The target is the DNA-binding domain protein of the methylated-DNA-[protein]-cysteine S-methyltransferase family, and the sequence used here may be one domain of a larger protein. Its site is assembled from several helices and the loops beside them, and combines a hydrophobic patch with exposed backbone and prominent arginines.

Target sequence: MDDYVEDVLALVERIPAGRVMSYGAIADWVGRGGPRQVGTVMARYGGSVPWHRVVTANGRLPPGHESEALRRHAAEGTPMRGERVDMRVAAWAPPGGWRGDQAGRPTPPRRGSPAAPARPTALAPPK

The starting design is a helical minibinder of 65 residues: SESEIERYFEEAGFDPSFVAFGFEDEIEYGDDPEFTERELEIIEYLAEKFDSEILKEYVRRYRAR

Predicted complex (target, then binder):
């Protein structure tokens, strides 16, 4: 299994019940790729992890899987605003800080965005 | 083409929902993200497949350039 794929899936498995991460937050934590590459990992391998805990930055649920995701969130007590996760309450980040040495890494990525101009194709994760 | 993209998803075992989801998040929170021509074809396909307003709106803006 690719190191990138393992890094993404391992992080998703760490998200507690009742909490979520956005695709962008996952990419920032992993330190490479972006939301589209996280989406490719989830598209191929996400069935074995708590995929409902991965949402958009404004709490949207995956198109085509909304009913199942809503059911799982209800069972876990995830804070909701209608059919969206309430990101102000439910957003989570791993303890011990971010990938960098500075606190506040959820602000725009320091030294630039996660390699946005050099992105691989949508269906190929970075190495 | 549309049928090539469908075969791609089926043969690779990709769930197109999560591919769309990744593009939607990048569009909503990216600062004018750049996509390859192949990615734009996939975005157009997914916009139709899921009736995604986010993807449809992005395609409309891109084509208006």
């Amino acid at each position: 299994m690719d190191d990138y794929v393992e890094d993404v899936l391992a992080l998703v498995e760490r998200i507690p019940a009742g909490r979520v991460m956005s695709y962008g937050a996952i990419a920032d934590w992993v330190g490479r790729g972006g939301p589209r590459q996280v989406g490719t990992v989830m598209a191929r391998y996400g069935g074995s992890v708590p995929w409902h805990r991965v949402v958009t930055a404004n709490g949207r649920l995956p198109p085509g899987h909304e009913s199942e995701a809503l059911r799982r969130h209800a069972a876990e007590g995830t804070p909701m605003r209608g059919e969206r996760v309430d990101m102000r309450v439910a957003a989570w980040a791993p303890p011990g800080g971010w990938r960098g040495d500075q606190a506040g890494r959820p602000t725009p990525p320091r030294r630039g965005s996660p390699a946005a101009p050099a992105r691989p194709t949508a269906l190929a994760p970075p190495k | 083409s549309e049928s090539e993209i469908e075969r791609y998803f089926e043969e690779a075992g990709f769930d197109p929902s999560f591919v769309a989801f990744g593009f939607e998040d990048e569009i909503e929170y990216g600062d004018d993200p750049e996509f390859t021509e192949r990615e734009l074809e996939i975005i157009e396909y997914l916009a139709e497949k899921f009736d995604s307003e986010i993807l449809k709106e992005y395609v409309r803006r891109y084509r208006a350039r």

The binder's second helix lies across the site. Its Phe18 sits among the target's Met42, Ala43 and Trp51, while acidic side chains further along face the target's Arg36 and Arg60. All structures and outcomes here are computed rather than measured, with each effect judged by comparing predicted interfaces. Each step makes one edit to the running best, initially the starting design.

With E26R in place, in the second helix, the target is predicted to be engaged far worse than by the running best. The binder's Glu26 lies against the target's Pro35 and Arg36, hydrogen-bonds to the Arg36 backbone, and forms salt bridges with Arg36 and Arg119. The arginine variant cannot be placed reliably, plausibly because attraction has become repulsion. Glu26 stays.

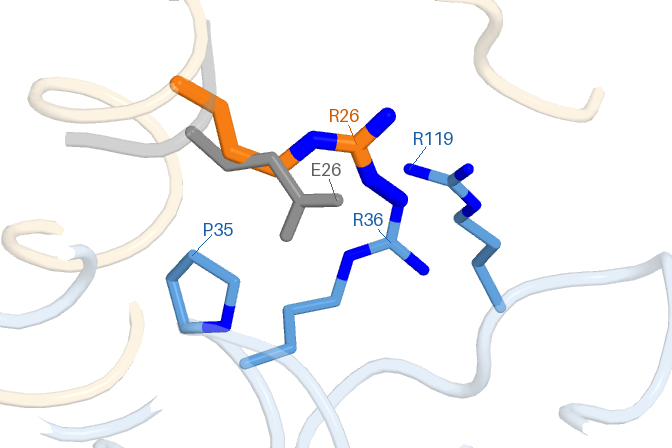
E26R beside the target's Pro35, Arg36 and Arg119, with the old side chain gray, the new one orange and target residues blue. Here and below, any dashes link polar atoms that lie close in one sampled model; the description keeps to bonds found in a majority of the models.

The predicted affinity of the A20E variant, set against the running best, comes out behind. Ala20, in the binder's second helix, only grazes the target's Pro63, yet with glutamate there the complex has no dependable arrangement. So slight a contact explains little, though a longer, charged side chain may be hard to accommodate. The edit is dropped.

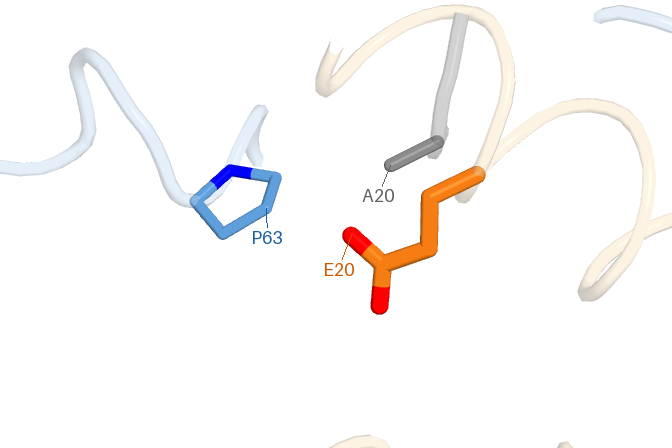
A20E with the target's Pro63.

The computed verdict on F23E is greatly reduced binding. Phe23, also in the binder's second helix, rests against the target's Arg36, and the glutamate variant finds no convincing way to dock. An acid might seem a natural partner for arginine, but the flat guanidinium group also associates well with aromatic rings, and that may be what matters here. Phe23 is retained.

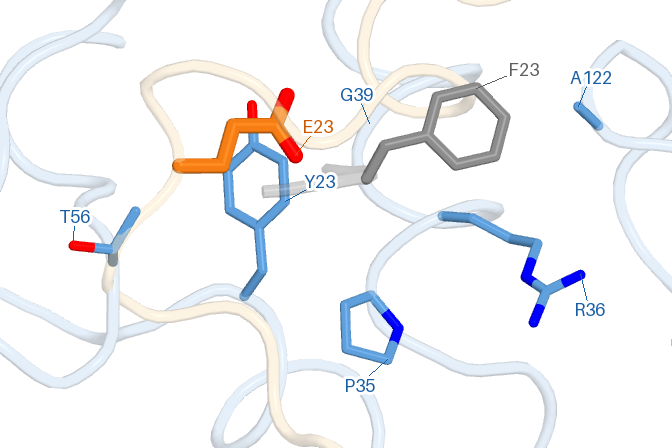
F23E laid onto the earlier design's pose, near the target's Tyr23, Pro35, Arg36 and Gly39.

Relative to the running best, E39V is expected to bind far worse. Glu39 reaches from the binder's third helix to lie along the target's Arg36 and form a salt bridge with it. Valine is short and uncharged, and the variant's position on the target becomes uncertain, which suggests that this charge pairing helps hold the complex together. Glu39 stays.

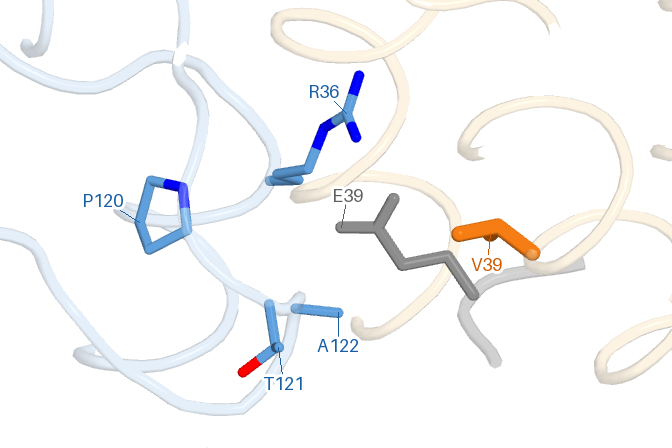
E39V laid onto the earlier design's pose, with the target's Arg36, Pro120, Thr121 and Ala122.

With F18M in place, the modelled binder engages the target less well than the running best does. Its second-helix Phe18 nestles among the target's Met42, Ala43, Trp51, Pro62 and His65, and methionine reaches all of these except His65. A flexible thioether preserves the hydrophobic character, but probably fills the space less well than a rigid ring. The edit is not kept.

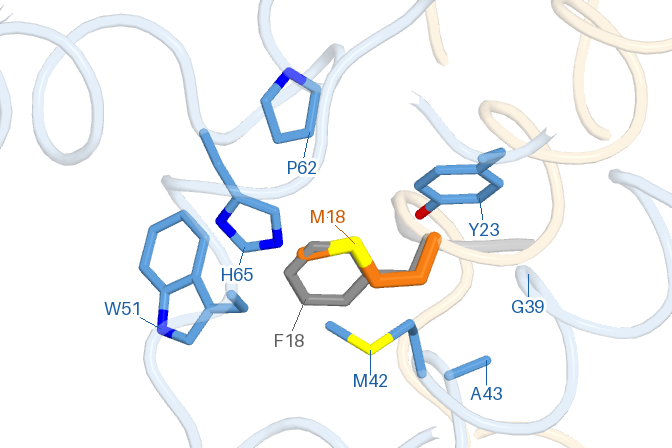
F18M among the target's Met42, Ala43, Trp51, Pro62 and His65.

The computed affinity of the Y29H variant comes out about even with the running best. Tyr29, late in the binder's second helix, leans on the target's Ala57 and Asn58, and histidine does the same. Either ring seems adequate for this stretch of loop. With nothing gained, Tyr29 remains.

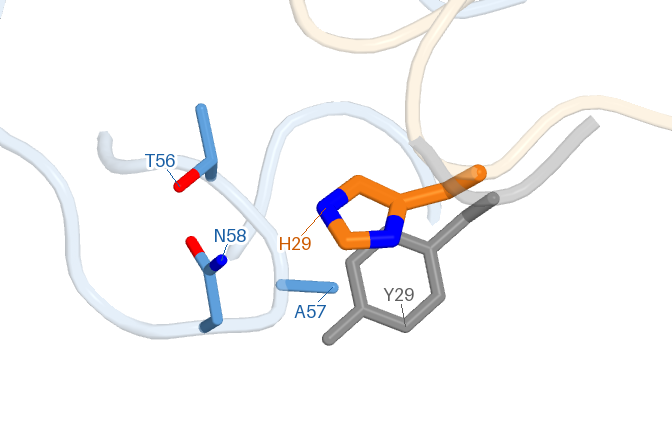
Y29H beside the target's Thr56, Ala57 and Asn58.

The predicted verdict on S17A is greatly improved binding. Ser17, early in the binder's second helix, hydrogen-bonds to the backbone of the target's Pro63 and touches His65. Alanine gives up both interactions and settles against Pro63, while the binder's Phe21 loses contact with the target's Val55. A hydrogen bond has to repay the cost of stripping water from its partners, and this one may not. A methyl group suits a proline ring, and alanine also favors helix, so either effect could contribute. The S17A variant becomes the running best.

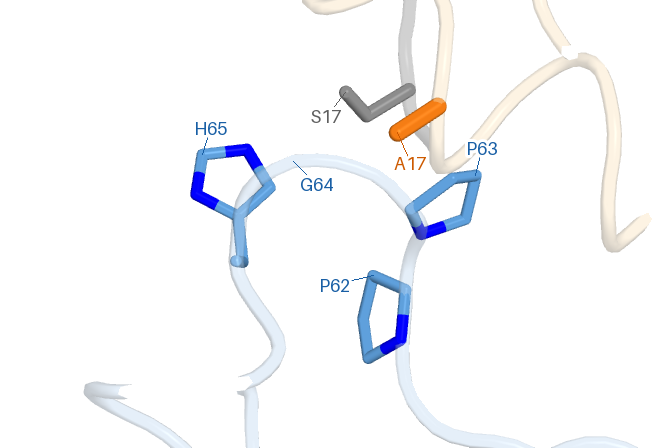
S17A against the target's Pro62, Pro63, Gly64 and His65.

Relative to this new running best, G22K is predicted to bind far worse. Gly22, in the binder's second helix, skims the target's Tyr23, Pro35, Arg36 and Gly39. Lysine presses against the target's Gly39 and Thr40 and brings its positive charge close to Arg36. Other contacts shift too: the binder's Glu28 gains a salt bridge to the target's Arg60, but its Phe23 leaves Arg36 and its Ala17 exchanges Pro63 for His65. Crowding and repulsion are both plausible causes, and Gly22 stays.

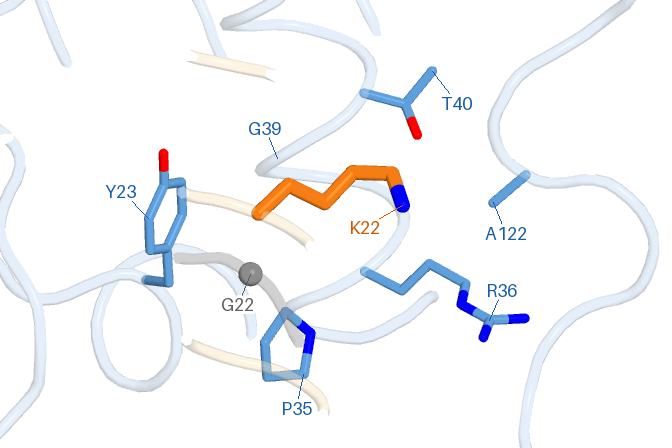
G22K with the target's Tyr23, Pro35, Arg36, Gly39 and Thr40.

With F23D in place, predicted engagement of the target is far poorer than for the running best. The binder again gives up the ring that lies against the target's Arg36, and no trustworthy complex emerges. Aspartate fares as glutamate does, suggesting that negative charge at either length cannot replace the aromatic surface. The edit is discarded.

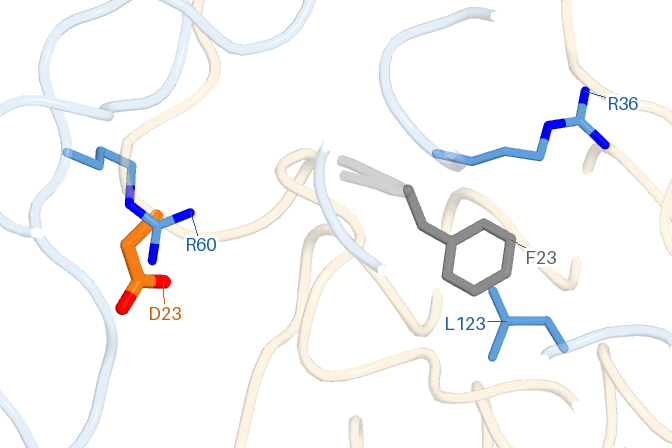
F23D laid onto the earlier design's pose, with the target's Arg36, Arg60 and Leu123.

The modelled affinity of the F23H variant falls far behind that of the running best. Histidine still touches the target's Arg36, and the binder's Asp25 gains a hydrogen bond to the backbone of the target's Gly24, but the binder's Glu39 no longer lies snugly along Arg36. Taken with the acidic variants, this points to a need for a large, nonpolar ring at position 23. Phenylalanine stays.

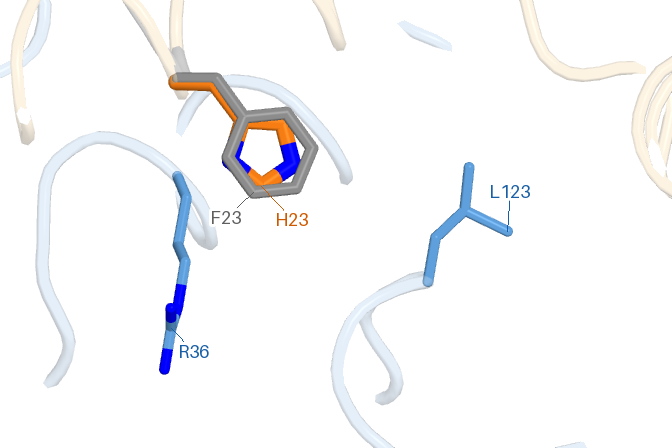
F23H with the target's Arg36 and Leu123.

For D25H, the computed verdict is sharply reduced binding. In the running best, the second-helix Asp25 hydrogen-bonds to the backbone of the target's Tyr23 and Ala57 and fits against Tyr23, Pro35 and Thr56. Histidine bonds instead to the target's Gly24 backbone and touches Tyr23, Gly24 and Pro35, losing Thr56 and Ala57. A carboxylate can accept hydrogen bonds in several directions, and it seems to tie these two target segments together as imidazole cannot. Asp25 is retained.

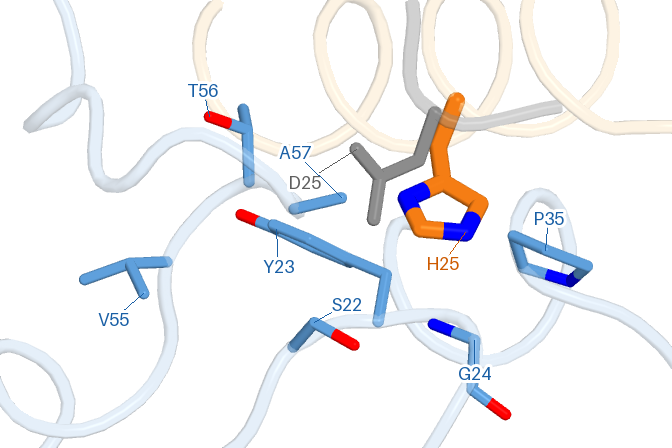
D25H among the target's Tyr23, Gly24, Pro35, Thr56 and Ala57.

Compared with the running best, F21Y is expected to bind far more weakly. Phe21, midway along the binder's second helix, contacts the target's Tyr23, Thr56 and the loop from Arg60 to Pro63. Tyrosine keeps all of that and adds hydrogen bonds to Arg60 and the Leu61 backbone, so the contacts do not explain the loss. The hydroxyl may be costly to fit or bury. The edit is dropped.

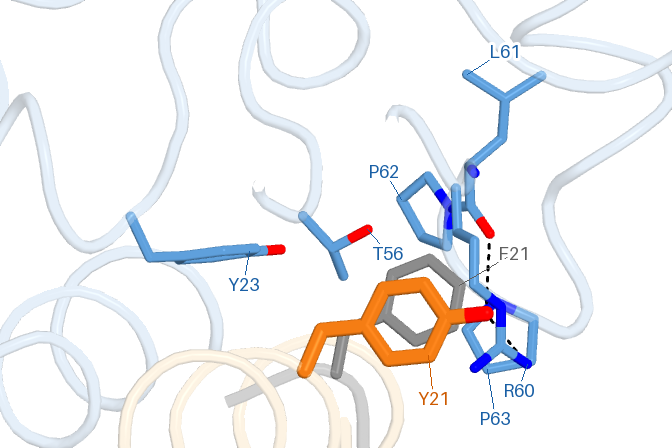
F21Y with the target's Tyr23, Thr56, Arg60, Leu61, Pro62 and Pro63.

With P33E in place, the target is predicted to be engaged about as well as by the running best. Pro33 sits in a binder loop and just brushes the target's Arg36. Glutamate makes no lasting contact, and the backbone of the binder's neighboring Glu34 loses its hydrogen bond to Arg36. The position appears peripheral, and Pro33 remains.

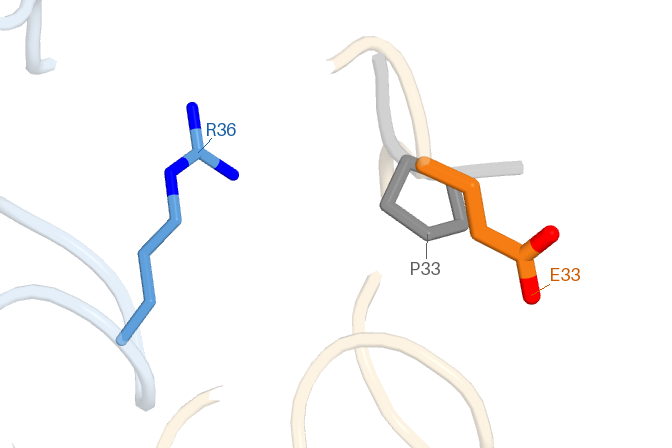
P33E near the target's Arg36.

The predicted affinity of the F18L variant comes out far behind the running best. The binder's Phe18 at this point contacts the target's Met42, Ala43, Trp51 and Pro62, whereas the leucine variant has no well-defined seat on the target. Hydrophobicity alone is apparently insufficient, since leucine lacks the ring's reach and flat face. Phe18 stays.

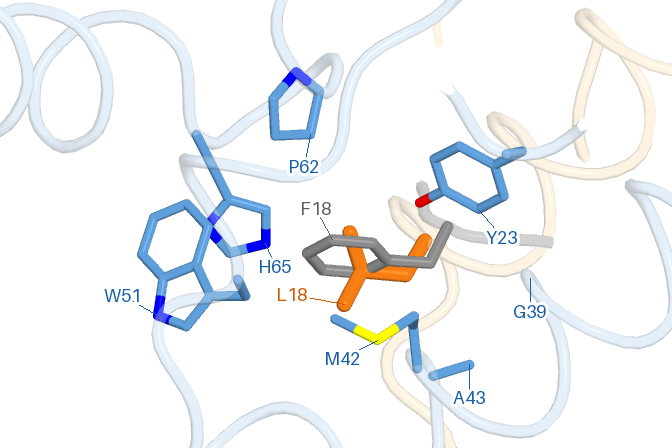
F18L among the target's Met42, Ala43, Trp51 and Pro62.

The modelled verdict on F18V is severely reduced binding. Valine removes the same ring from the same hydrophobic patch, and again the binder cannot be positioned with any assurance. The series suggests that reach matters: the long methionine retains most of the contacts, while the shorter, branched leucine and valine do not support a reliable complex. The edit is not kept.

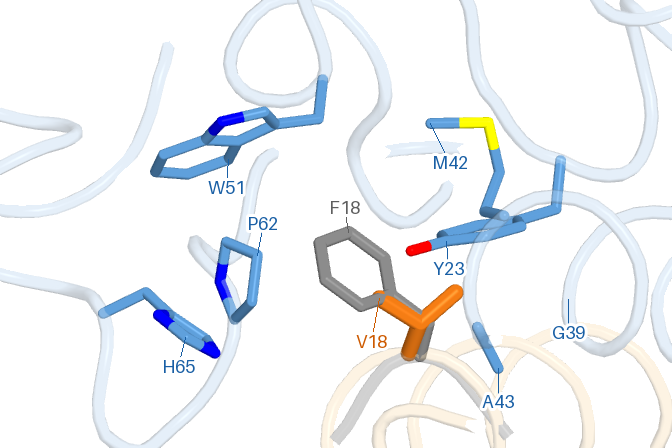
F18V laid onto the earlier design's pose, with the target's Met42, Ala43, Trp51 and Pro62.

Relative to the running best, F21N is predicted to bind better. Asparagine gives up the ring's contacts with the target's Arg60 to Pro63, stays against Tyr23 and Thr56, and adds a hydrogen bond to Tyr23. Elsewhere, the binder's Asp25 gains a hydrogen bond to the target's Gly24 backbone, and the target's Arg60 picks up a salt bridge with the binder's Glu28 and a contact with its Ile54. A smaller polar residue may let its neighbors settle more favorably, which would also fit the poor result with the bulkier tyrosine. F21N joins S17A in the running best.

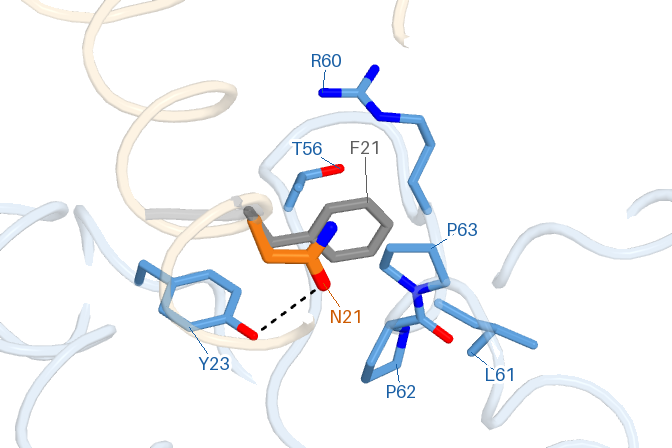
F21N with the target's Tyr23, Thr56 and Arg60 to Pro63.

With D25E in place, computed engagement of the target is about level with the running best. Glutamate preserves the aspartate's hydrogen bonds to the backbone of the target's Gly24 and Ala57, along with its contacts to Tyr23, Pro35 and Thr56. It adds a hydrogen bond to the target's Ser22 and lies against Ala57, while the binder's Ile54 slips away from the target's Arg60. Given the histidine result, the carboxylate seems to matter more than side-chain length. Asp25 is kept.

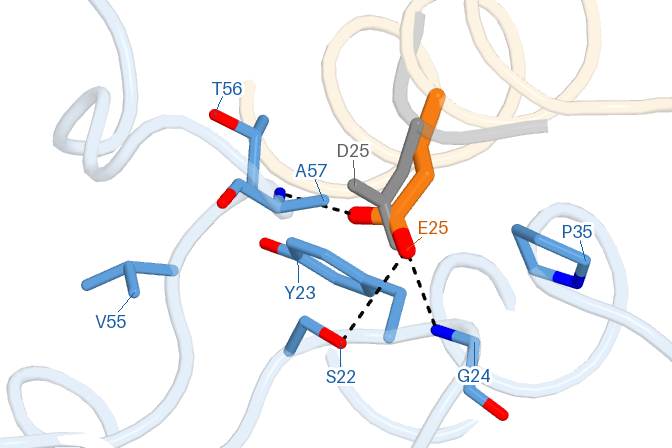
D25E among the target's Ser22, Tyr23, Gly24, Pro35, Thr56 and Ala57.

The best design overall carries S17A and F21N. It is predicted to bind far better than the starting design, and its interface is modelled with confidence.

Final sequence: SESEIERYFEEAGFDPAFVANGFEDEIEYGDDPEFTERELEIIEYLAEKFDSEILKEYVRRYRAR

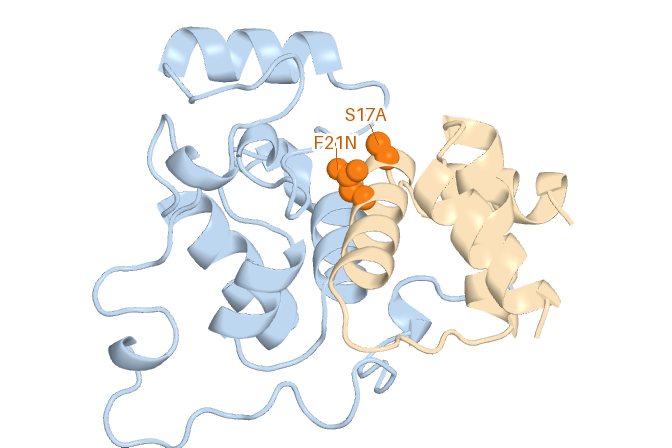
The whole final complex, with the target pale blue, the binder pale orange and the side chains changed by S17A and F21N as orange spheres.

The predictions favor a binder that fills the target's hydrophobic patch and surrounds its Arg36. The patch formed by Met42, Ala43, Trp51 and Pro62 is best served by phenylalanine at binder position 18, with methionine a poorer substitute and leucine and valine far poorer. Around Arg36, the favored binder residues are Phe23 for nonpolar surface and Glu26 and Glu39 for opposite charge. Binder position 25 needs a carboxylate, either aspartate or glutamate, to link the backbone of the target's Gly24 and Ala57.

Between these anchors, the predictions favor modest side chains on the binder: alanine at 17 against the target's Pro62 and Pro63, asparagine at 21 bonded to the target's Tyr23, and the original Ala20 and Gly22. Histidine at 29 and glutamate at 33 are tolerated without benefit. The things to avoid are positive charge at 22 or 26, an acid or histidine at 23, glutamate at 20, tyrosine at 21, and loss of the acids at 25 and 39.